# Minibinder design review: HTH lysR-type domain-containing protein

The target is an HTH lysR-type domain-containing protein from Pseudomonadota.

Target sequence: MARHLETFRLIDDVARAGSIRKAADDLNITSSALNRRIQRFEEEFGAQVFERLPRGVRLNAAGELLVQHYREQRSDFDRVQRQVSDLSGVRRGHVSIACSQALQPYFLPRQIARYRAEHPGVTFSVYVRDRTAAERELVSFTSDLALVFEPVYLVDFEVLASVPQPVYAMMAKDHPLTAKKVVRLRDCLAYPHVVPTAPIGVRHLLDLATQRMSEGLKPVVECDSFELARHYVQEEGAIGFQIPIGLKPEDAGELAIRQVSERDVAAGHLLLGQMRRRALPVASARFAIQLTTALAELEATMLSETGAAG

Starting binder sequence: SRNYWRESKEVQEGGDIESAKEFFEILLENEDELNKVELKVAYRHLYYFALQNFPDTDLYKKIKKKYKEVSQ

This is the structural model for those sequences.
Amino acid sequence: MARHLETFRLIDDVARAGSIRKAADDLNITSSALNRRIQRFEEEFGAQVFERLPRGVRLNAAGELLVQHYREQRSDFDRVQRQVSDLSGVRRGHVSIACSQALQPYFLPRQIARYRAEHPGVTFSVYVRDRTAAERELVSFTSDLALVFEPVYLVDFEVLASVPQPVYAMMAKDHPLTAKKVVRLRDCLAYPHVVPTAPIGVRHLLDLATQRMSEGLKPVVECDSFELARHYVQEEGAIGFQIPIGLKPEDAGELAIRQVSERDVAAGHLLLGQMRRRALPVASARFAIQLTTALAELEATMLSETGAAG
Amino acid sequence: SRNYWRESKEVQEGGDIESAKEFFEILLENEDELNKVELKVAYRHLYYFALQNFPDTDLYKKIKKKYKEVSQ
Repeated sequence: MARHLETFRLIDDVARAGSIRKAADDLNITSSALNRRIQRFEEEFGAQVFERLPRGVRLNAAGELLVQHYREQRSDFDRVQRQVSDLSGVRRGHVSIACSQALQPYFLPRQIARYRAEHPGVTFSVYVRDRTAAERELVSFTSDLALVFEPVYLVDFEVLASVPQPVYAMMAKDHPLTAKKVVRLRDCLAYPHVVPTAPIGVRHLLDLATQRMSEGLKPVVECDSFELARHYVQEEGAIGFQIPIGLKPEDAGELAIRQVSERDVAAGHLLLGQMRRRALPVASARFAIQLTTALAELEATMLSETGAAG
Repeated sequence: SRNYWRESKEVQEGGDIESAKEFFEILLENEDELNKVELKVAYRHLYYFALQNFPDTDLYKKIKKKYKEVSQ
């Protein structure tokens, strides 16, 4: 029944804002007017859709079901509208993607540029999210796709592609550890080092690895910015840690990179996914195919460089 | 309804050889419930756990063989 669509939108707006007052301000109406609309719907529906919190509201189980239904309806309608636009020859579209920070400097910008060279009318929204939040972006329909390192949750996340990402140490090109092809974690930790903060995926893998060691991480810098970490490593000669998709090849960059032994730190997984069973908008479906191909090529290159293919 | 990602991560992050063996048997019996990508990831989690915790066992060798098969 579609007679509540406007009210479903208001409920969704309140859920995203976390507060009736904030949502009302964003909508330029009074809090009492918004609350009255929601209360009237709850009376007609026979259940409340929010639970009250000290600092606002969140959806209860009934609210989650209703808002998910509304979001799915909107997504399906958006898909139909884009199909209609394609019939008229207007090649417009929008791709939304949540990604781990490692994708920001090289991989994702290059992929977006390549896509837009073929489809100049398509625009992009990119959201950097940590490994605890990426599935929520898909479930809320804020993002069509997620490209996430070591996600915590995969309940409603349909995996479209994966590539292993072993942890690498990055260091100055004259650092003593550059003498080794593969480095041991304990040897890295004997030097000044920079590590990411939780809940960043590389930090998670380092924490797991050090649980089995007599000493833990003792970083000179902890930060949630790989850009800061890279610059600090370059300027101060510390050791940093990153996955290969977030690094330049050694011959193109200013730092040496060395694989940390996989016996010490297991490779993590970079996963491309969508909301399970969702029919993606056409532009996003095309981008997912491009990303799947690019990740497969990246994996093949990594295997060739380790000598697995020759 | 089974969350193979979460279960394989639980083995990898806090399991033992017996929990790894049990999950390996579950995967072998239920491969048709996962797509190719999901299956590769689940066996990779087992492979790294086995490599780090019991590399000199027949179980490790079976897991490694299976992981190599699904990774082609």

All structures and binding effects described here come from a computer model's assessment of the interface, and none has been measured.

## The contact faces of helices 1 and 3

Round 1 changes the binder's tryptophan 5 to leucine and valine 37 to alanine. Trp5, in helix 1, lies against target Glu150, Pro151, Leu154, His269 and Leu271 and hydrogen-bonds to the Pro151 backbone. Val37, in helix 3, rests on target Val159, Ala161 and Ser162.

Computed binding goes up, and this variant becomes the template, the running best on which mutations are made and judged. Leu5 only grazes target Leu154 and Val159, Ala37 sits on Val159 and Leu160, and binder Asn3 gains a hydrogen bond to the Leu154 backbone. Smaller side chains may let the binder settle differently, though neither mutation can be credited alone.

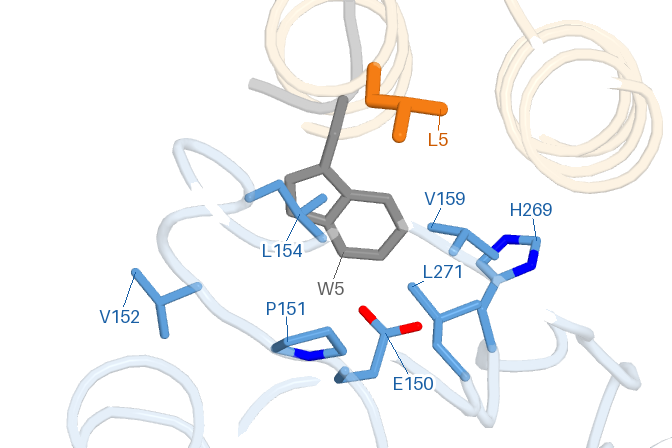
Tryptophan 5 to leucine, with the old side chain in gray, the new one in orange and target residues, including Pro151, Leu154 and His269, in blue. Each close-up shows one of several predicted models, with close polar atoms joined by dashes; the text counts only contacts that most of the models share.

Round 2 mutates glutamine 12 to leucine and glutamate 13 to alanine in helix 1. Gln12 brushes target Ala266, Ala267 and His269. Glu13 hydrogen-bonds to target His204 and leans on Leu208, close to the like-charged Glu150.

The pair is predicted to be very damaging, and the model cannot place the variant reliably. Losing the His204 bond is a plausible cause, but the leucine may contribute.

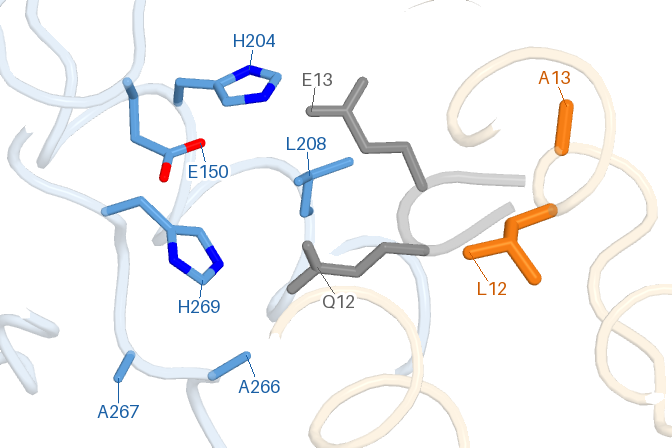
Glutamine 12 to leucine and glutamate 13 to alanine, overlaid on the template's pose near target His204, Leu208 and His269.

Round 3 takes alanine 37 to leucine and glutamate 38 to aspartate. Ala37 contacts target Val159 and Leu160. Glu38 lies against target Val159, hydrogen-bonds to its backbone and forms a salt bridge with Arg276.

Computed binding goes down sharply, with no dependable bound structure. Leucine may crowd the target strand, while aspartate, a carbon shorter than glutamate, may fall short of its partners.

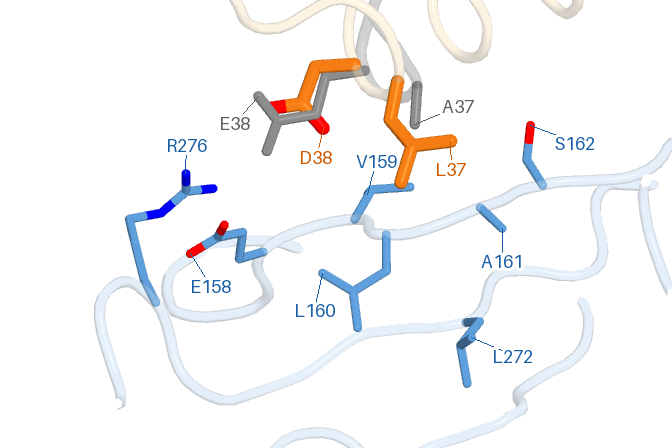
Alanine 37 to leucine and glutamate 38 to aspartate, superimposed on the template's pose beside target Val159, Leu160 and Arg276.

In round 4, the mutations are alanine 37 to valine and glutamine 52 to valine. Ala37 rests on target Val159 and Leu160, while Gln52, farther along helix 3, hydrogen-bonds to the target's Arg263 backbone and touches Ala266.

The combination is predicted to be harmful, and the binder's placement is uncertain. Valine's side chain cannot replace glutamine's hydrogen bond, although the restored bulk at position 37 could also matter.

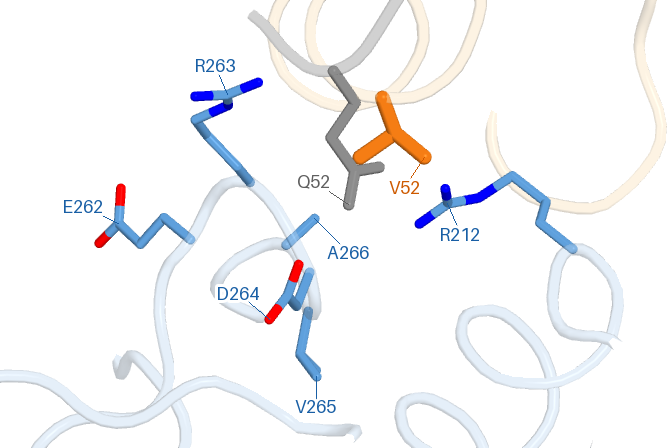
Glutamine 52 to valine, with target Glu262, Arg263 and Ala266.

## Helix 4 and the target's C-terminus

Round 5 changes lysine 64 to arginine in helix 4, where the lysine has no lasting contact with the target.

This is predicted to be highly damaging, and no reliable docking arrangement emerges. Both residues are positive, and the contacts do not explain the result.

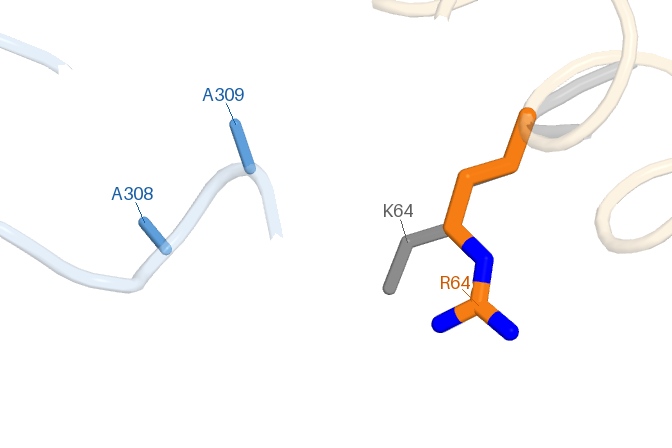
Lysine 64 to arginine, overlaid on the template's pose with target Ala308 and Ala309.

Round 6 mutates lysine 68 to tyrosine, a turn farther along helix 4. Lys68 only skims Gly310, the last residue of the target sequence.

Computed binding goes up substantially, and Tyr68 joins the template. It lies against target Gly310 and hydrogen-bonds to its backbone. A rigid ring with a hydroxyl may hold this spot better than a flexible lysine, though chain ends are often mobile and such a contact deserves caution.

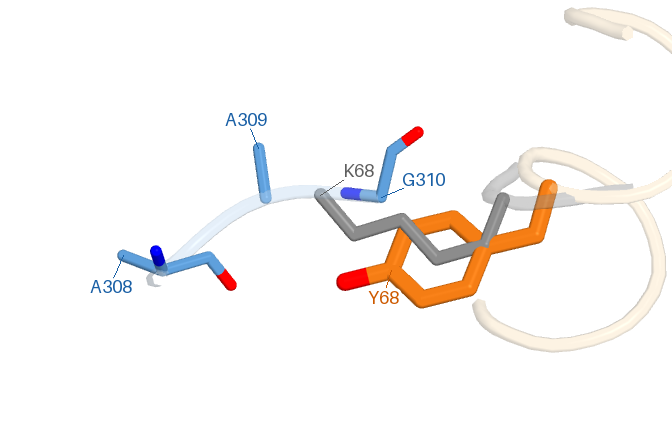
Lysine 68 to tyrosine, beside target Ala308, Ala309 and Gly310.

## Helix 1 and the Glu150 loop

Round 7 combines lysine 9 to arginine with tyrosine 68 to glutamate. Lys9, in helix 1, forms a salt bridge with target Glu150 while sitting near the positive Arg131. Tyr68 holds target Gly310.

Together they are predicted to be very harmful. Arg9 hydrogen-bonds to the backbones of target Pro151 and Val152 but lacks the salt bridge and remains near Arg131. Glu68 finds no stable partner. Either lost interaction could account for the drop.

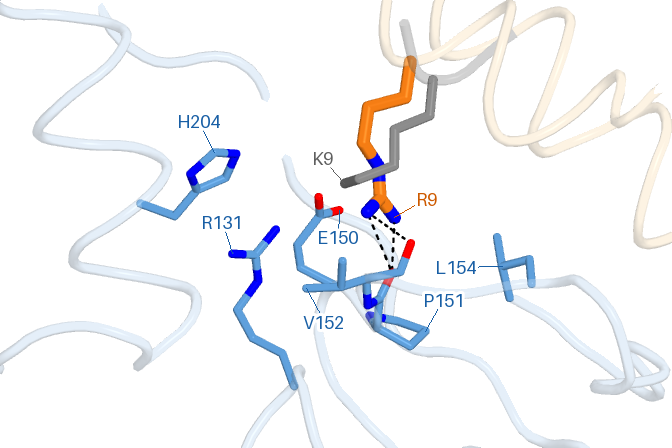
Lysine 9 to arginine, among target Arg131, Glu150, Pro151 and Val152.

Round 8 changes only lysine 9 to tyrosine, replacing the charge that sits near target Glu150 and Arg131.

Computed binding goes down. Tyr9 rests against target Glu150 and Leu154. Elsewhere, binder His45 and Tyr48 gain contacts, while binder Arg44 loses its hydrogen bond to target Ser162. The salt bridge appears to be worth more than ring packing and relief from Arg131's repulsion.

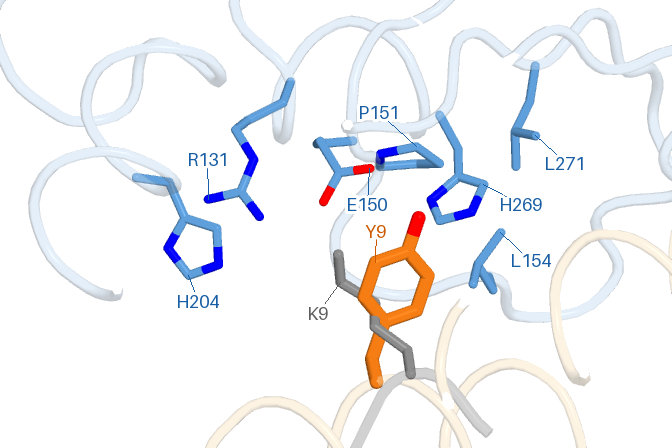
Lysine 9 to tyrosine, with target Arg131, Glu150 and Leu154.

## Helix 3 and the target's strands

Round 9 mutates arginine 6 to lysine and arginine 44 to glycine. Arg6, in helix 1, lightly touches target Val152, Tyr153 and Leu154. Arg44, in helix 3, hydrogen-bonds to target Ser162, lies on Pro164 and His269, and forms a salt bridge with Glu299.

The pair is predicted to be advantageous, and both enter the template. Lys6 makes no persistent contact, and Gly44 scarcely reaches target His269. Binder Ala37 trades target Val159 for Ala161 and bonds to Ser162 through its own backbone. Binder Lys40 gains a hydrogen bond to the Ser162 backbone, while binder Glu38 loses its bond to Val159. Removing the long arginine may let helix 3 reseat along the strand, but the two mutations are not tested separately.

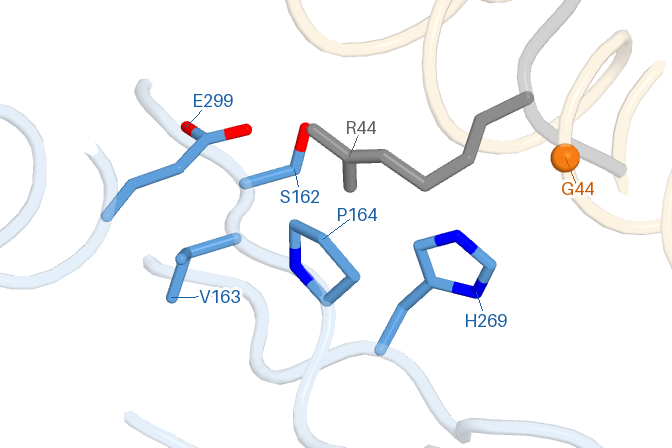
Arginine 44 to glycine, near target Ser162, Pro164, His269 and Glu299.

Round 10 takes asparagine 35 to glutamine and valine 41 to glutamine. Asn35, in the loop before helix 3, hydrogen-bonds to the backbone of target Val159. Val41 nestles against target His269 and Leu271.

Computed binding falls steeply, and the model finds no convincing placement. A longer, polar side chain probably fits poorly against Leu271, and extra length at position 35 may misalign the hydrogen bond.

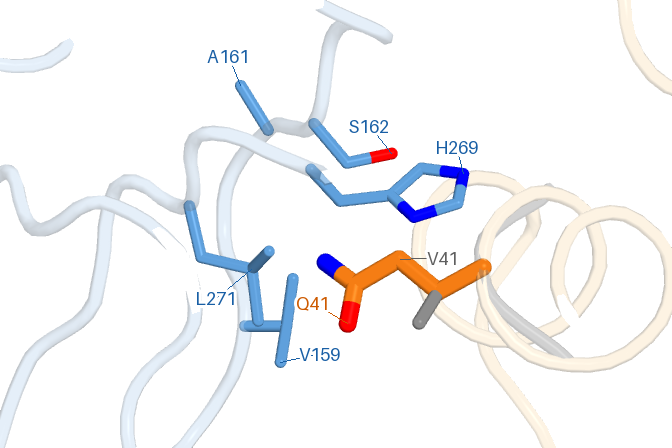
Valine 41 to glutamine, laid onto the template's pose near target Val159, His269 and Leu271.

Round 11 changes alanine 37 to serine and glutamate 38 to proline. Ala37 touches target Ala161 and bonds through its backbone to Ser162, while Glu38 rests on target Val159.

The result is predicted to be damaging. Both new residues keep those contacts, but binder Asn35 and Asn3 lose their hydrogen bonds to the backbones of target Val159 and Tyr153, respectively. Proline's constrained backbone may disturb the preceding loop, though serine's share is unknown.

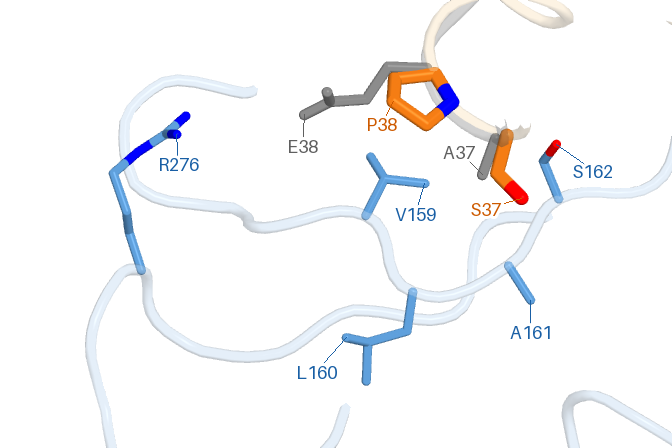
Alanine 37 to serine and glutamate 38 to proline, along target Val159, Ala161 and Ser162.

## The target's Arg263 and Leu154 loops

Round 12 mutates glutamate 38 to tyrosine and glutamine 52 to tryptophan. Glu38 contacts target Val159. In this template, Gln52 hydrogen-bonds to the backbone of target Glu262 and lies against Arg263.

The pair is predicted to be tolerated, with essentially no change, and is not carried forward. Tyr38 keeps target Val159 and adds packing and a hydrogen bond with Asp156. Trp52 spreads over target Arg212, Arg263, Val265 and Ala266, with hydrogen bonds to Arg212 and the Glu262 and Arg263 backbones. Losses elsewhere, including binder Asn3 and Leu5 parting from target Leu154, may offset the added contacts.

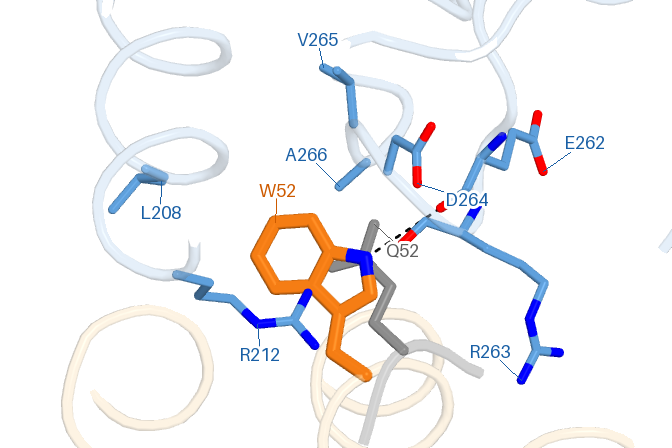
Glutamine 52 to tryptophan, with target Arg212, Glu262, Arg263 and Val265.

Round 13 changes glutamine 52 to glycine, removing the side chain that meets target Glu262 and Arg263.

Computed binding drops by a wide margin. Gly52 hardly reaches Arg263, and the binder shifts: its Tyr48 loses a hydrogen bond to target Glu262, and its Asn3 loses those to target Tyr153 and Leu154. Gln52 seems to help fix the overall orientation, and glycine may also loosen the helix here.

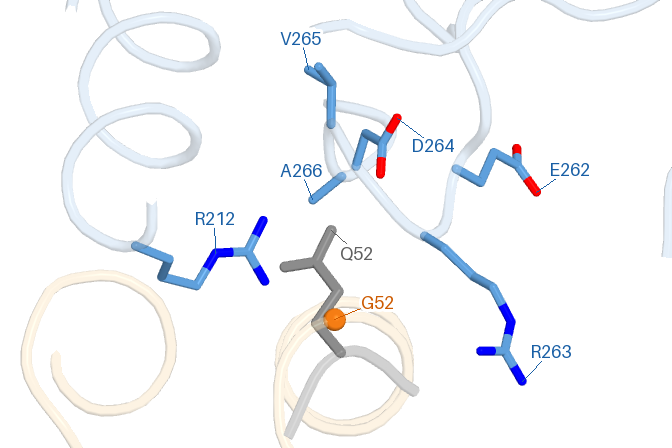
Glutamine 52 to glycine, beside target Glu262 and Arg263.

In round 14, the mutation is leucine 5 to aspartate, where helix 1 rests on target Leu154.

It is predicted to be harmful. Asp5 still touches Leu154, but binder Asn3 loses its bond to the backbone of target Tyr153. Holding a charged group against a hydrophobic side chain probably carries a desolvation cost.

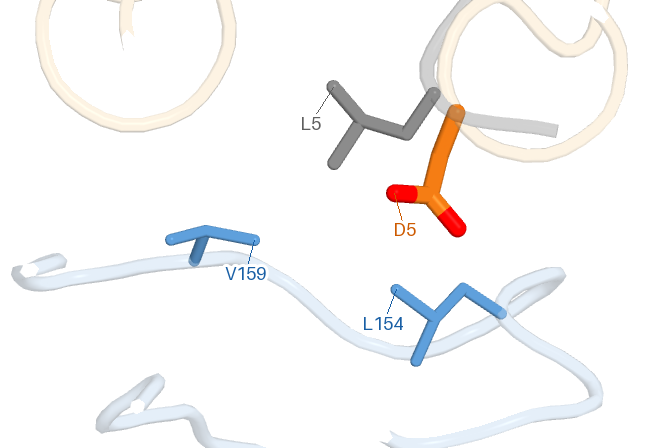
Leucine 5 to aspartate, with target Leu154 and Val159.

Round 15 takes glutamine 52 to arginine, at the site that bonds to the target's Glu262 backbone and touches Arg263.

This mutation is predicted to be severely damaging. Arg52 still lies against Arg263, but the hydrogen bond is gone. That loss is a likely cause, perhaps compounded by placing a positive charge beside a target arginine.

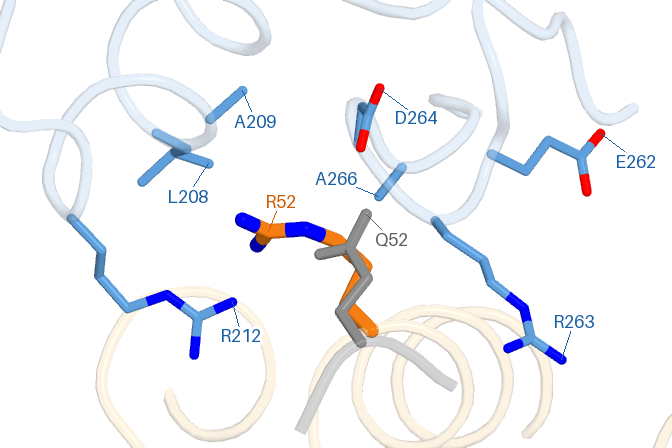
Glutamine 52 to arginine, near target Arg212, Glu262 and Arg263.

## The target's Glu150 and Glu299

Round 16 combines lysine 9 to tyrosine with lysine 40 to glutamate. Lys9 pairs with target Glu150, near Arg131. Lys40, in helix 3, forms a salt bridge with target Glu299 and hydrogen-bonds to the Ser162 backbone.

Computed binding goes down. Tyr9 lies on target Glu150 and Leu154, and Glu40 faces the like charge of Glu299. Losing both salt bridges is a reasonable explanation, but Tyr9 alone is predicted to be harmful in round 8, so the cost of Glu40 is unresolved.

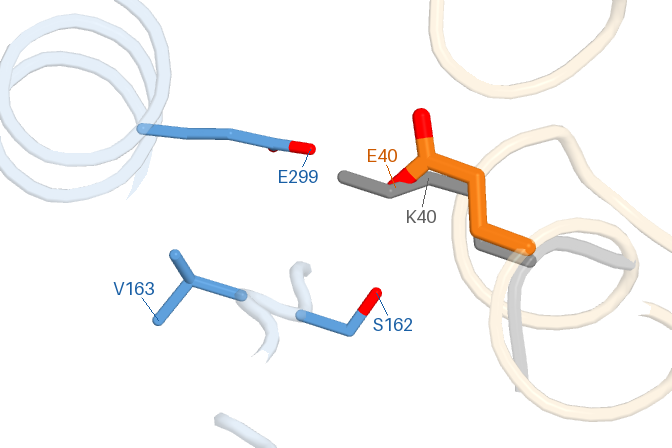
Lysine 40 to glutamate, with target Ser162, Val163 and Glu299.

## The whole interface

The best design overall is the template from round 9: SRNYLKESKEVQEGGDIESAKEFFEILLENEDELNKAELKVAYGHLYYFALQNFPDTDLYKKIKKKYYEVSQ

It carries tryptophan 5 to leucine, arginine 6 to lysine, valine 37 to alanine, arginine 44 to glycine and lysine 68 to tyrosine. Its computed binding is far above that of the starting design, and its interface is modelled with confidence.

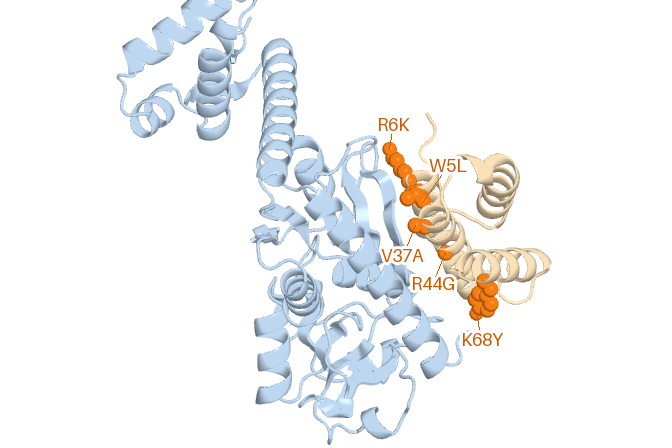
The whole final complex, with the target in pale blue, the binder in pale orange and side chains that differ from the start as orange spheres.

The predictions favor a binder that hydrogen-bonds to the target's backbone at several separate sites. Binder Asn3 reaches target Tyr153 and Leu154, Asn35 reaches Val159, Lys40 reaches Ser162, and Gln52 reaches Glu262. Position 52 has the clearest evidence and appears to need a neutral hydrogen-bond donor: glutamine serves, tryptophan is tolerated alongside Tyr38, and glycine and arginine are each strongly disfavored.

For packing, the predictions favor leucine at binder position 5 against target Leu154, alanine at 37 against Ala161, and valine at 41 against His269 and Leu271. The preferences at 37 and 41, like that for glycine at 44, rest on paired mutations. Binder Tyr48, never mutated, covers target Glu262, Ala266 and Ala267. Tyrosine at 68 gives a large computed gain on its own, although its Gly310 contact is not among the final model's interface contacts.

Among charged residues, the favored design keeps lysines at 9 and 40 opposite target Glu150 and Glu299, and glutamate at 13 beside target His204. The predictions argue against a negative charge at 5, tyrosine at 9 and arginine at 64, and more tentatively against bulk at 37, aspartate or proline at 38, and a long polar side chain at 41.